Q: A methionine on a strand of the Campylobacter copper chaperone PCu(A)C lies among histidines and lysines, facing a helical minibinder of 64 residues.

The target sequence is: MKSKFLALSLLAASLGFANAADIEIVDIYAKATPPGAKNTALFFDIKNNTDKPVKLVGASSPAAATGEIHTHKEVDGMKKMVQIENIEVPAMGEANLKPGGLHVMLMNIKAPIKEGDKLDATLEFDNGQKLELKDIVAKAVVAKKDGEHGHDHGGHHKH

The starting binder is: EFTEKEKKKMKKLFVKLVDKYPQAFEDFMEAYQYDGKEAFDEMIEYYKEELPEVYKIAIEVMNQ

Backbone model:
């Protein structure tokens, strides 16, 4: 009698629905740069809504000559930026690209990027997907949010 | 391009920034690794308006 539940499960397994939301990019922004800076960065979260791991393997933007995937690695007592081949995102998990950690670096920008400017980027995954992201906003996050705003952890500024 | 004395000061600066000011740390590290001394000096001046706490740290360290 309860075939409806099995039918709903089959409907939920329809490939069209799962394909539409497999990889989500959340809270993407670009770093605003001072005059004379030669590169910028993209920061964002990647949510993997599939039951298989995926890897971010490439990035590009018309605003820059090339894109690279970077992390910070301890070298001689200092956390230096190093290029890495990919960022793995676990099945049903996420990866977080944040200042001081993992990031996409856009090399040799074509013009200075000011707060409020917009740029486009393409992220490439090892499963063949390319995600085009439009109108990424540049932020001077450090200047405006570095503890003055408080954080969304939130409870502290409440006393 | 950086003297050994300057590199030593820059290492000290990076240690002071990395935990509390990760965006500033990344900006100064990029200038150090990729952009050069002029960009690094411009970054110090940039932070004078954007986040004076970082500017003060940078000036204190680099003037030793």
């Amino acid at each position: 009698m309860k075939s409806k539940f099995l039918a709903l499960s089959l409907l939920a397994a329809s490939l069209g629905f799962a394909n539409a939301a497999d990889i989500e990019i959340v809270d993407i922004y670009a770093k605003a740069t001072p005059p004379g800076a030669k590169n910028t960065a993209l920061f964002f979260d990647i949510k993997n809504n599939t039951d298989k791991p995926v890897k971010l393997v490439g990035a590009s933007s018309p605003a820059a000559a090339t894109g690279e995937i970077h992390t910070h690695k301890e070298v001689d007592g200092m956390k230096k930026m190093v290029q890495i081949e990919n960022i793995e995102v676990p099945a049903m998990g996420e990866a977080n690209l944040k200042p001081g950690g993992l990031h996409v670096m856009l090399m040799n920008i074509k013009a200075p990027i000011k707060e409020g400017d917009k740029l486009d980027a393409t992220l490439e995954f090892d499963n063949g997907q390319k995600l085009e992201l439009k109108d990424i906003v540049a932020k001077a996050v450090v200047a405006k949010k570095d503890g003055e705003h408080g954080h969304d952890h939130g409870g502290h500024h409440k006393h | 391009e950086f003297t050994e004395k300057e590199k030593k000061k820059m290492k000290k600066l990076f240690v002071k920034l990395v935990d509390k000011y990760p965006q500033a740390f990344e900006d100064f590290m990029e200038a150090y690794q990729y952009d050069g001394k002029e960009a690094f000096d411009e970054m110090i001046e940039y932070y004078k308006e954007e986040l004076p706490e970082v500017y003060k740290i940078a000036i204190e360290v680099m003037n030793q």

How do they meet?

A: That methionine is target M81, and the binder's second helix lies across it, with the first and third helices touching either side of the site. Every structure and outcome here is a computed prediction, and none comes from an experiment.

Q: Binder M29, in helix 2, rests against target K80 and M81. Is M to V at position 29 a predicted gain, loss, or wash?

A: A gain, and it becomes the working design. V29 keeps only the M81 contact, while binder K11 and K20 pick up hydrogen bonds to the target backbone and a few other contacts lapse. A compact side chain may let the helix settle more comfortably than a long, flexible methionine does.

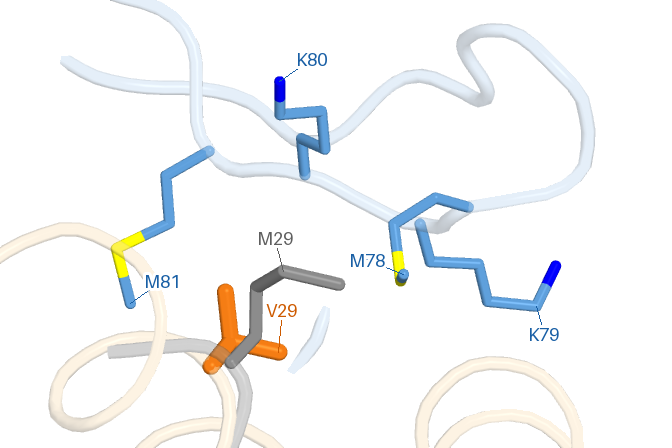
M to V at position 29 beside target K80 and M81, with the old side chain gray, the new one orange and target residues blue. Only one of the repeated predictions is pictured each time, with dashes for its possible hydrogen bonds; some don't hold up in repeat predictions, and the text doesn't count them.

Q: The next design combines F to R at position 14, V to R at 15 and E to Q at 26. In helix 1, F14 touches target M78 and V15 grazes K79. In helix 2, E26 meets target F43, M81 and P99 and hydrogen-bonds to H72 and the G100 backbone. True or false: this strengthens predicted binding.

A: False; predicted binding gets much weaker. No reliable bound arrangement emerges, so there are no new contacts to interpret. Added positive charge near target lysines could be unfavorable, but no single substitution can be blamed.

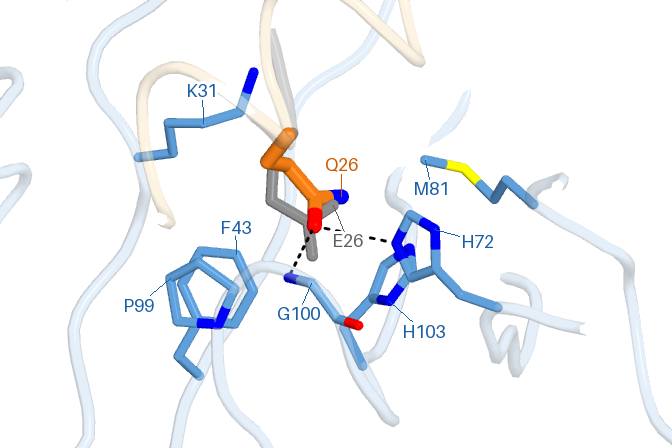
E to Q at position 26, with target F43, H72, M81, P99 and G100.

Q: Binder E30, in helix 2, forms a salt bridge with target K31, hydrogen-bonds to N39 and touches M105. Will E to I at position 30 let the binder engage more strongly?

A: No, it is predicted to engage about as strongly, so E30 stays. Isoleucine gives up the polar bonds and lies against target M81 and M105. Nonpolar contact with these methionines may offset the loss.

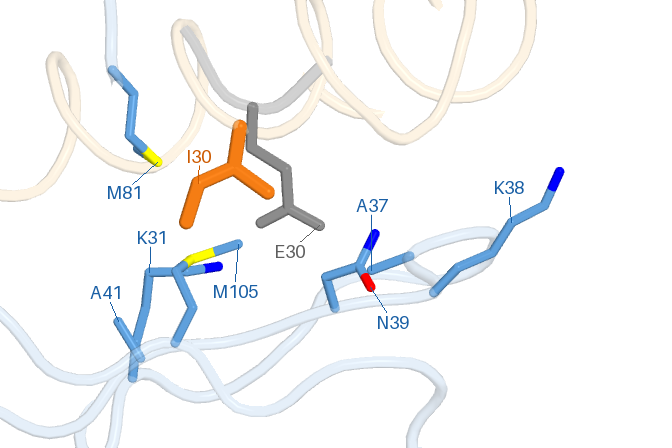
E to I at position 30, with target K31, N39, M81 and M105.

Q: Binder E26 reaches target F43, H72, M81, P99 and G100. Does E to D at position 26 lose or gain affinity relative to the working design?

A: It gains a great deal of predicted affinity and is carried forward. D26 keeps the hydrogen bonds to target H72 and the G100 backbone and still touches M81 and P99, but no longer F43. Being one carbon shorter, aspartate may fit this spot with less crowding.

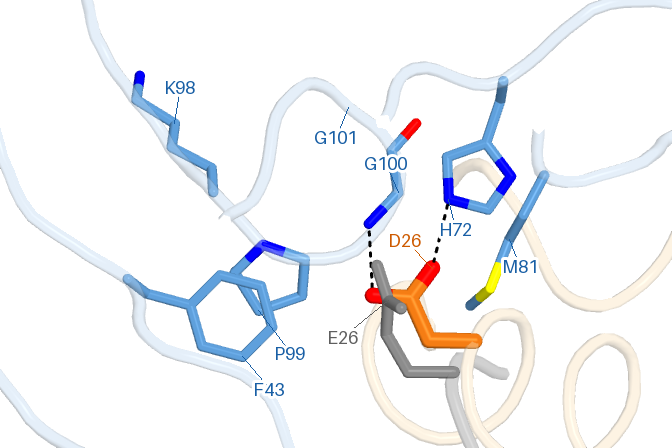
E to D at position 26, with target F43, H72, M81, P99 and G100.

Q: After D to N at position 26, replacing that aspartate bonded to target H72 and G100, how well is the binder expected to bind?

A: Far less well, so D26 stays. Asparagine makes both hydrogen bonds and touches target M81, losing only P99. The contacts do not explain so large a drop. An amide trades an acceptor oxygen for a donor group, which might be awkward to bury here.

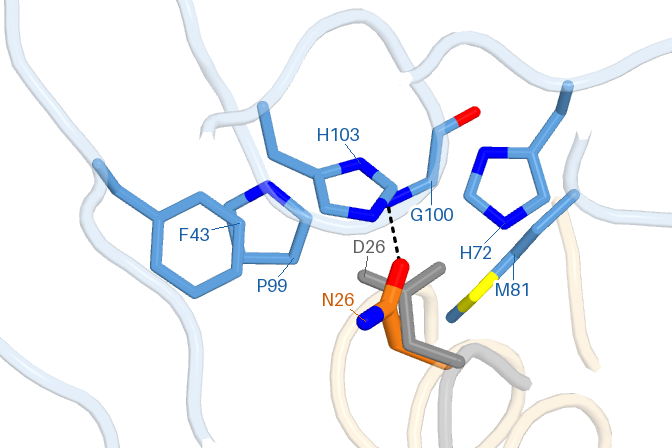
D to N at position 26, with target H72, M81, P99 and G100.

Q: Binder P22, early in helix 2, sits against target P99, while E49 and E50 in helix 3 just brush target H159 and V142, respectively. P to G at position 22, with E to K at both 49 and 50: gain, loss, or wash?

A: A predicted loss. G22 only skims target P99 and G100, binder K49 finds no lasting partner, and K50 makes only glancing contacts. Glycine may loosen the helix and remove useful packing, though the charge reversals could also contribute.

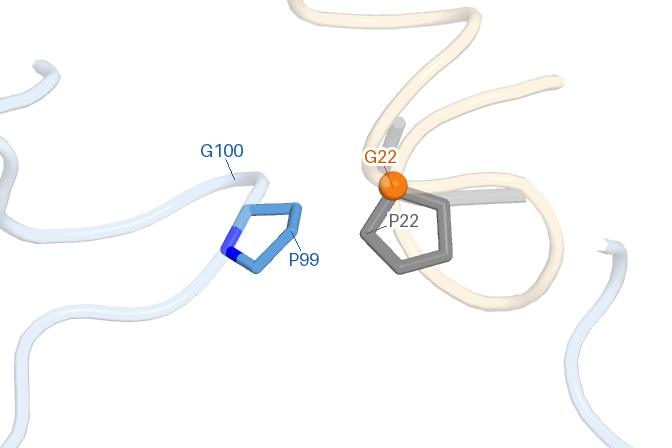
P to G at position 22, with target P99 and G100.

Q: Binder F14 now lies against both target M78 and K79. True or false: F to L at position 14 strengthens modelled binding.

A: False; modelled binding gets weaker. Leucine hardly reaches either residue. In this design, the larger ring seems to supply packing that the shorter side chain cannot.

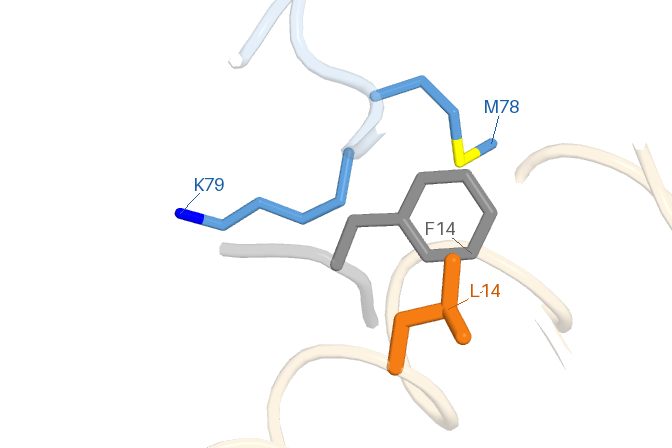
F to L at position 14, with target M78 and K79.

Q: Binder D27, in helix 2, makes a salt bridge with target K31. Will D to Y at position 27 give a stronger hold?

A: No, the predicted hold is weaker. Tyrosine spreads over target K31, A32, P34 and V141 and hydrogen-bonds to the A32 backbone. Meanwhile binder D26 pairs with target K31 and lets go of H72 and M81. The new contacts apparently do not repay the lost bridge and the disturbance next door.

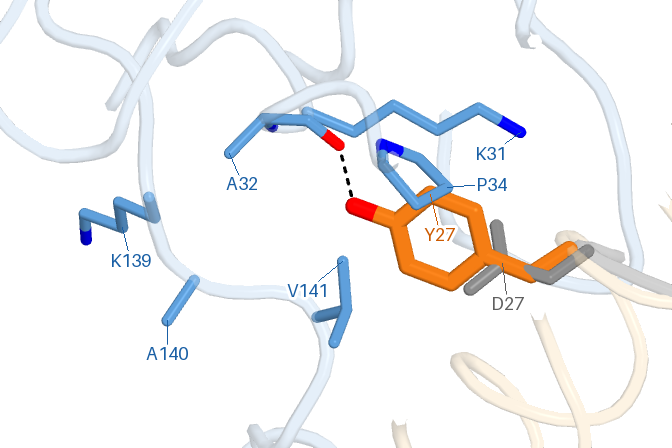
D to Y at position 27, with target K31, A32, P34 and V141.

Q: Binder Y34, late in helix 2, nestles among target H70, M81, M105 and M107. Does Y to W at position 34 lose or gain affinity?

A: It loses predicted affinity. Tryptophan keeps the other partners but misses target M107, and binder E30 loses its hydrogen bond to the target N39 backbone. The bulkier ring may fit this methionine-rich patch less neatly.

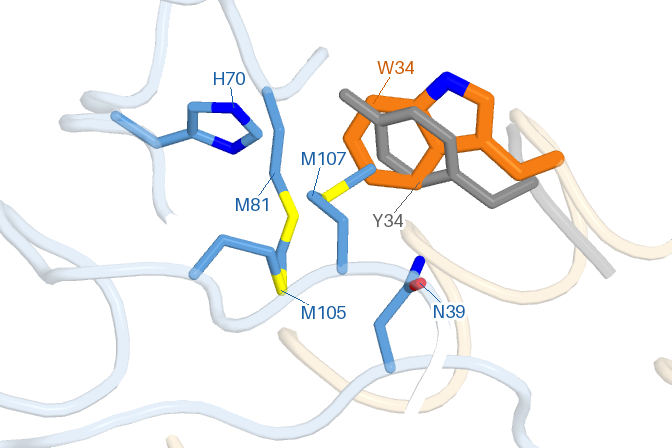
Y to W at position 34, with target H70, M81, M105 and M107.

Q: Binder V15 grazes target K79, Y32 in helix 2 touches target M78, and M43 in helix 3 touches target P34. After V to D at position 15, Y to F at 32 and M to L at 43, how well does it bind?

A: Probably better, by the prediction, and all three enter the working design. D15 forms a salt bridge with target K79, while F32 and L43 keep their predecessors' partners. The new charge pair is a plausible reason, but its effect cannot be separated from the other two substitutions.

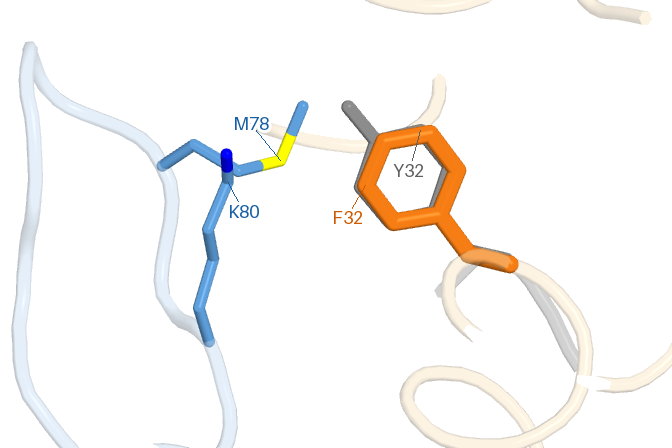
Y to F at position 32, with target M78 and K80.

Q: Binder D26 still hydrogen-bonds to target H72 and G100 and touches M81 and P99. A quick check on D to A at position 26: gain, loss, or wash?

A: A predicted wash, so D26 stays. Alanine only brushes target H72, M81 and G100, suggesting that the hydrogen bonds are dispensable in this design. Avoiding crowding may matter more. Size cannot be everything, though, since asparagine is about as large as aspartate and fares much worse.

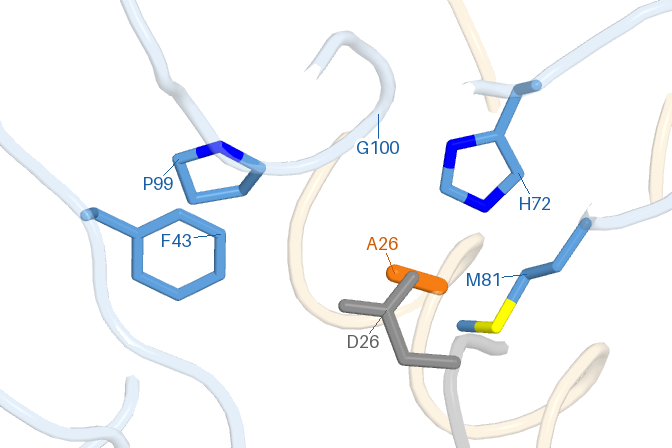
D to A at position 26, with target H72, M81, P99 and G100.

Q: Binder Q33, in helix 2, lies on target K80 and M81 and hydrogen-bonds to the M81 backbone. In helix 3, E42 skims target P35 and G36, and Y47 meets V141. True or false: Q to I at position 33, E to H at 42 and Y to F at 47 together strengthen binding.

A: False; computed binding gets much weaker. I33 has no stable contact with the target, H42 just grazes target P35, and F47 shifts to V142. Isoleucine's side chain cannot hydrogen-bond to the strand as glutamine's does, a possible cause that this design does not isolate.

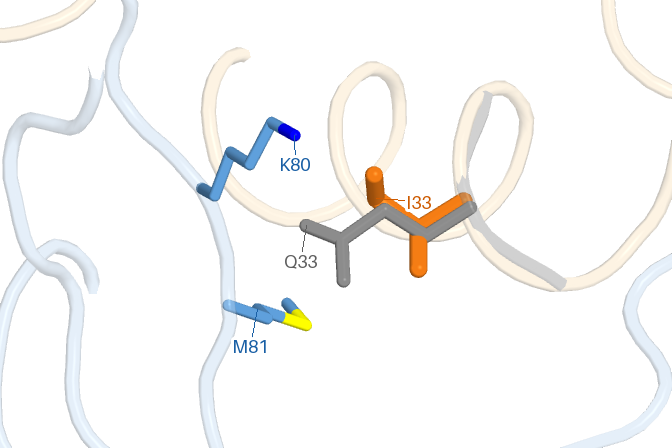
Q to I at position 33, with target K80 and M81.

Q: Will Y to F at position 47 alone, where tyrosine rests on target V141, let the binder engage more strongly?

A: No, about as strongly in the model, and Y47 stays. Phenylalanine also rests on target V141, so the hydroxyl appears unnecessary. This points to position 33 or 42, or the combination, as the source of the preceding drop.

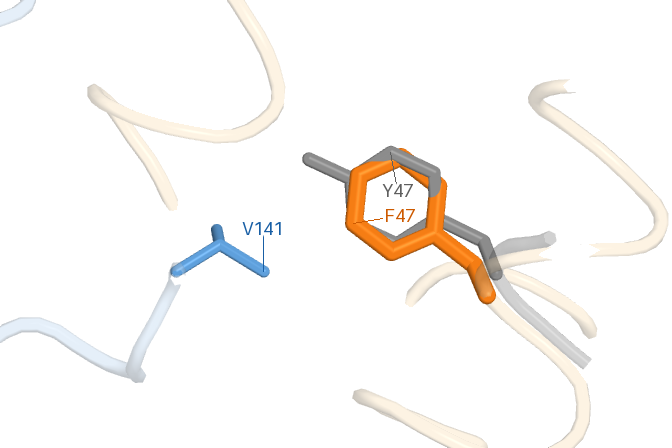
Y to F at position 47, with target V141.

Q: In the present working design, binder F14 leans on target M78 alone. Does F to L at position 14 lose or gain affinity in this setting?

A: Neither, as predicted, and F14 is kept. Leucine again makes only faint contact with target M78 and K79, now without a clear cost. The substitutions adopted in between, perhaps through the D15 salt bridge, may make helix 1 less dependent on the ring.

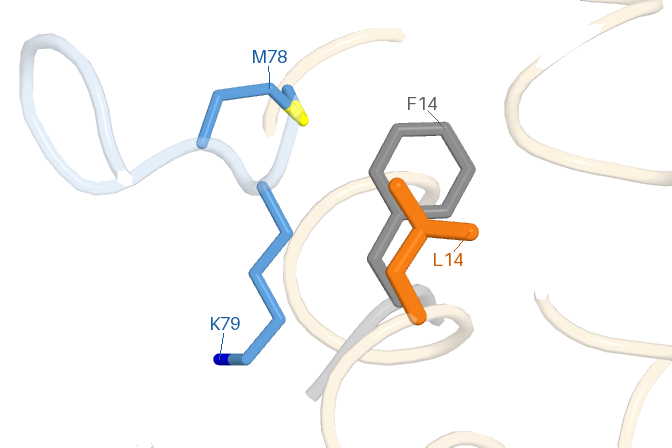
F to L at position 14, shown beside target M78 and K79.

Q: Binder K11, in helix 1, touches target G77 and M78. F25, in helix 2, sits against target H72, K79 and G100, and binder Q33 holds K80 and M81. After K to L at position 11, F to Q at 25 and Q to F at 33, how well does it bind?

A: It is expected to bind far less well, and its placement on the target is too uncertain to give contacts. Losing the ring at 25 or the hydrogen bond at 33 could be responsible, and the change at 11 cannot be excluded.

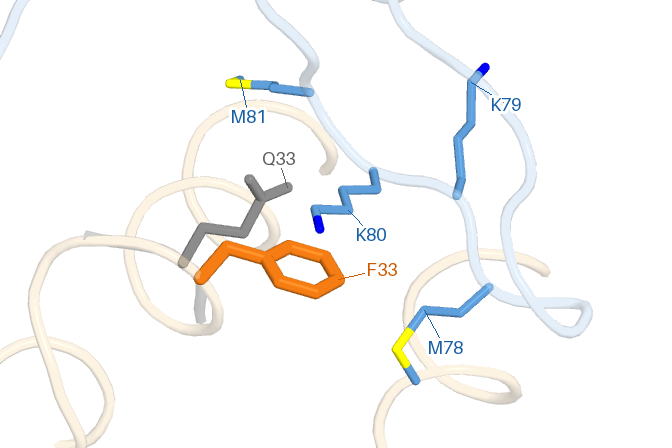
Q to F at position 33, with target M78, K79, K80 and M81.

Q: Binder E30 still pairs with target K31, hydrogen-bonds to N39 and touches M105. E to K at position 30: gain, loss, or wash?

A: A predicted wash, and E30 stays. Lysine loses the polar bonds and lies on target M81 and M105, as isoleucine does. Its hydrocarbon stretch may compensate, which would explain why even a charge reversal is tolerated.

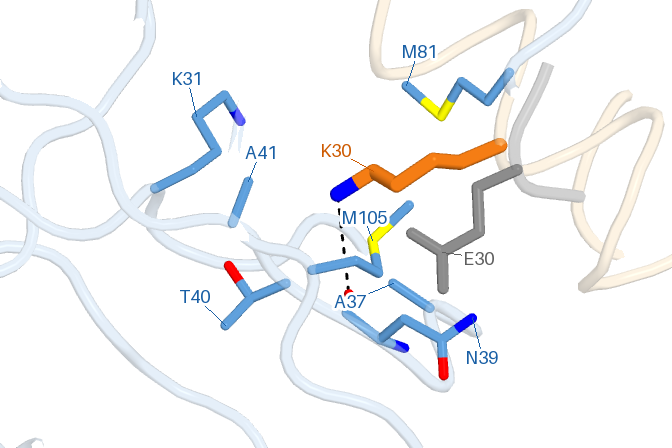
E to K at position 30, with target K31, N39, M81 and M105.

Q: Which design ranks best overall?

A: The one carrying V to D at position 15, E to D at 26, M to V at 29, Y to F at 32 and M to L at 43. It is predicted to bind far better than the start, with a confidently modelled interface.

Its sequence is: EFTEKEKKKMKKLFDKLVDKYPQAFDDFVEAFQYDGKEAFDELIEYYKEELPEVYKIAIEVMNQ

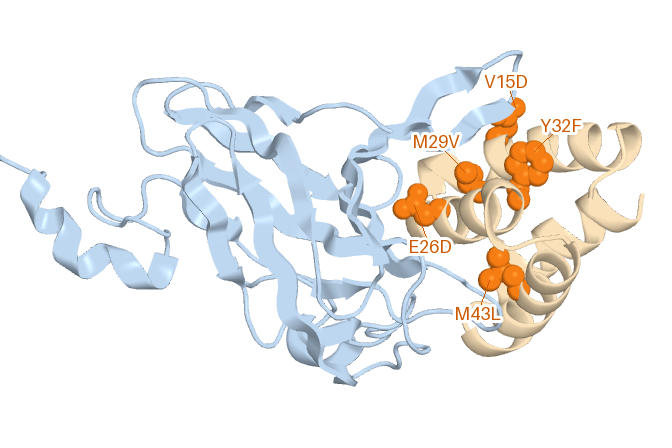
The whole final complex, with the target pale blue, the binder pale orange and side chains that differ from the start as orange spheres.

Q: What does this target want from a binder?

A: The predictions favor an interface carried by helix 2, with compact side chains beside target M81: valine at 29, and aspartate at 26, where alanine does about as well. They prefer aspartate to tyrosine at 27, opposite target K31, and tyrosine to tryptophan at 34, against the methionine patch. Binder P22, F25 and Q33 look worth keeping, though that evidence comes only from combined substitutions.

On the flanks, they favor binder D15, F32 and L43 as a set, facing target K79, M78 and P34, respectively. Phenylalanine is the safer choice at 14. Position 30 accepts glutamate, isoleucine or lysine, and 47 accepts tyrosine or phenylalanine. The clearest things to avoid, by these predictions, are asparagine or glutamate at 26 and added bulk at 27, 29 or 34.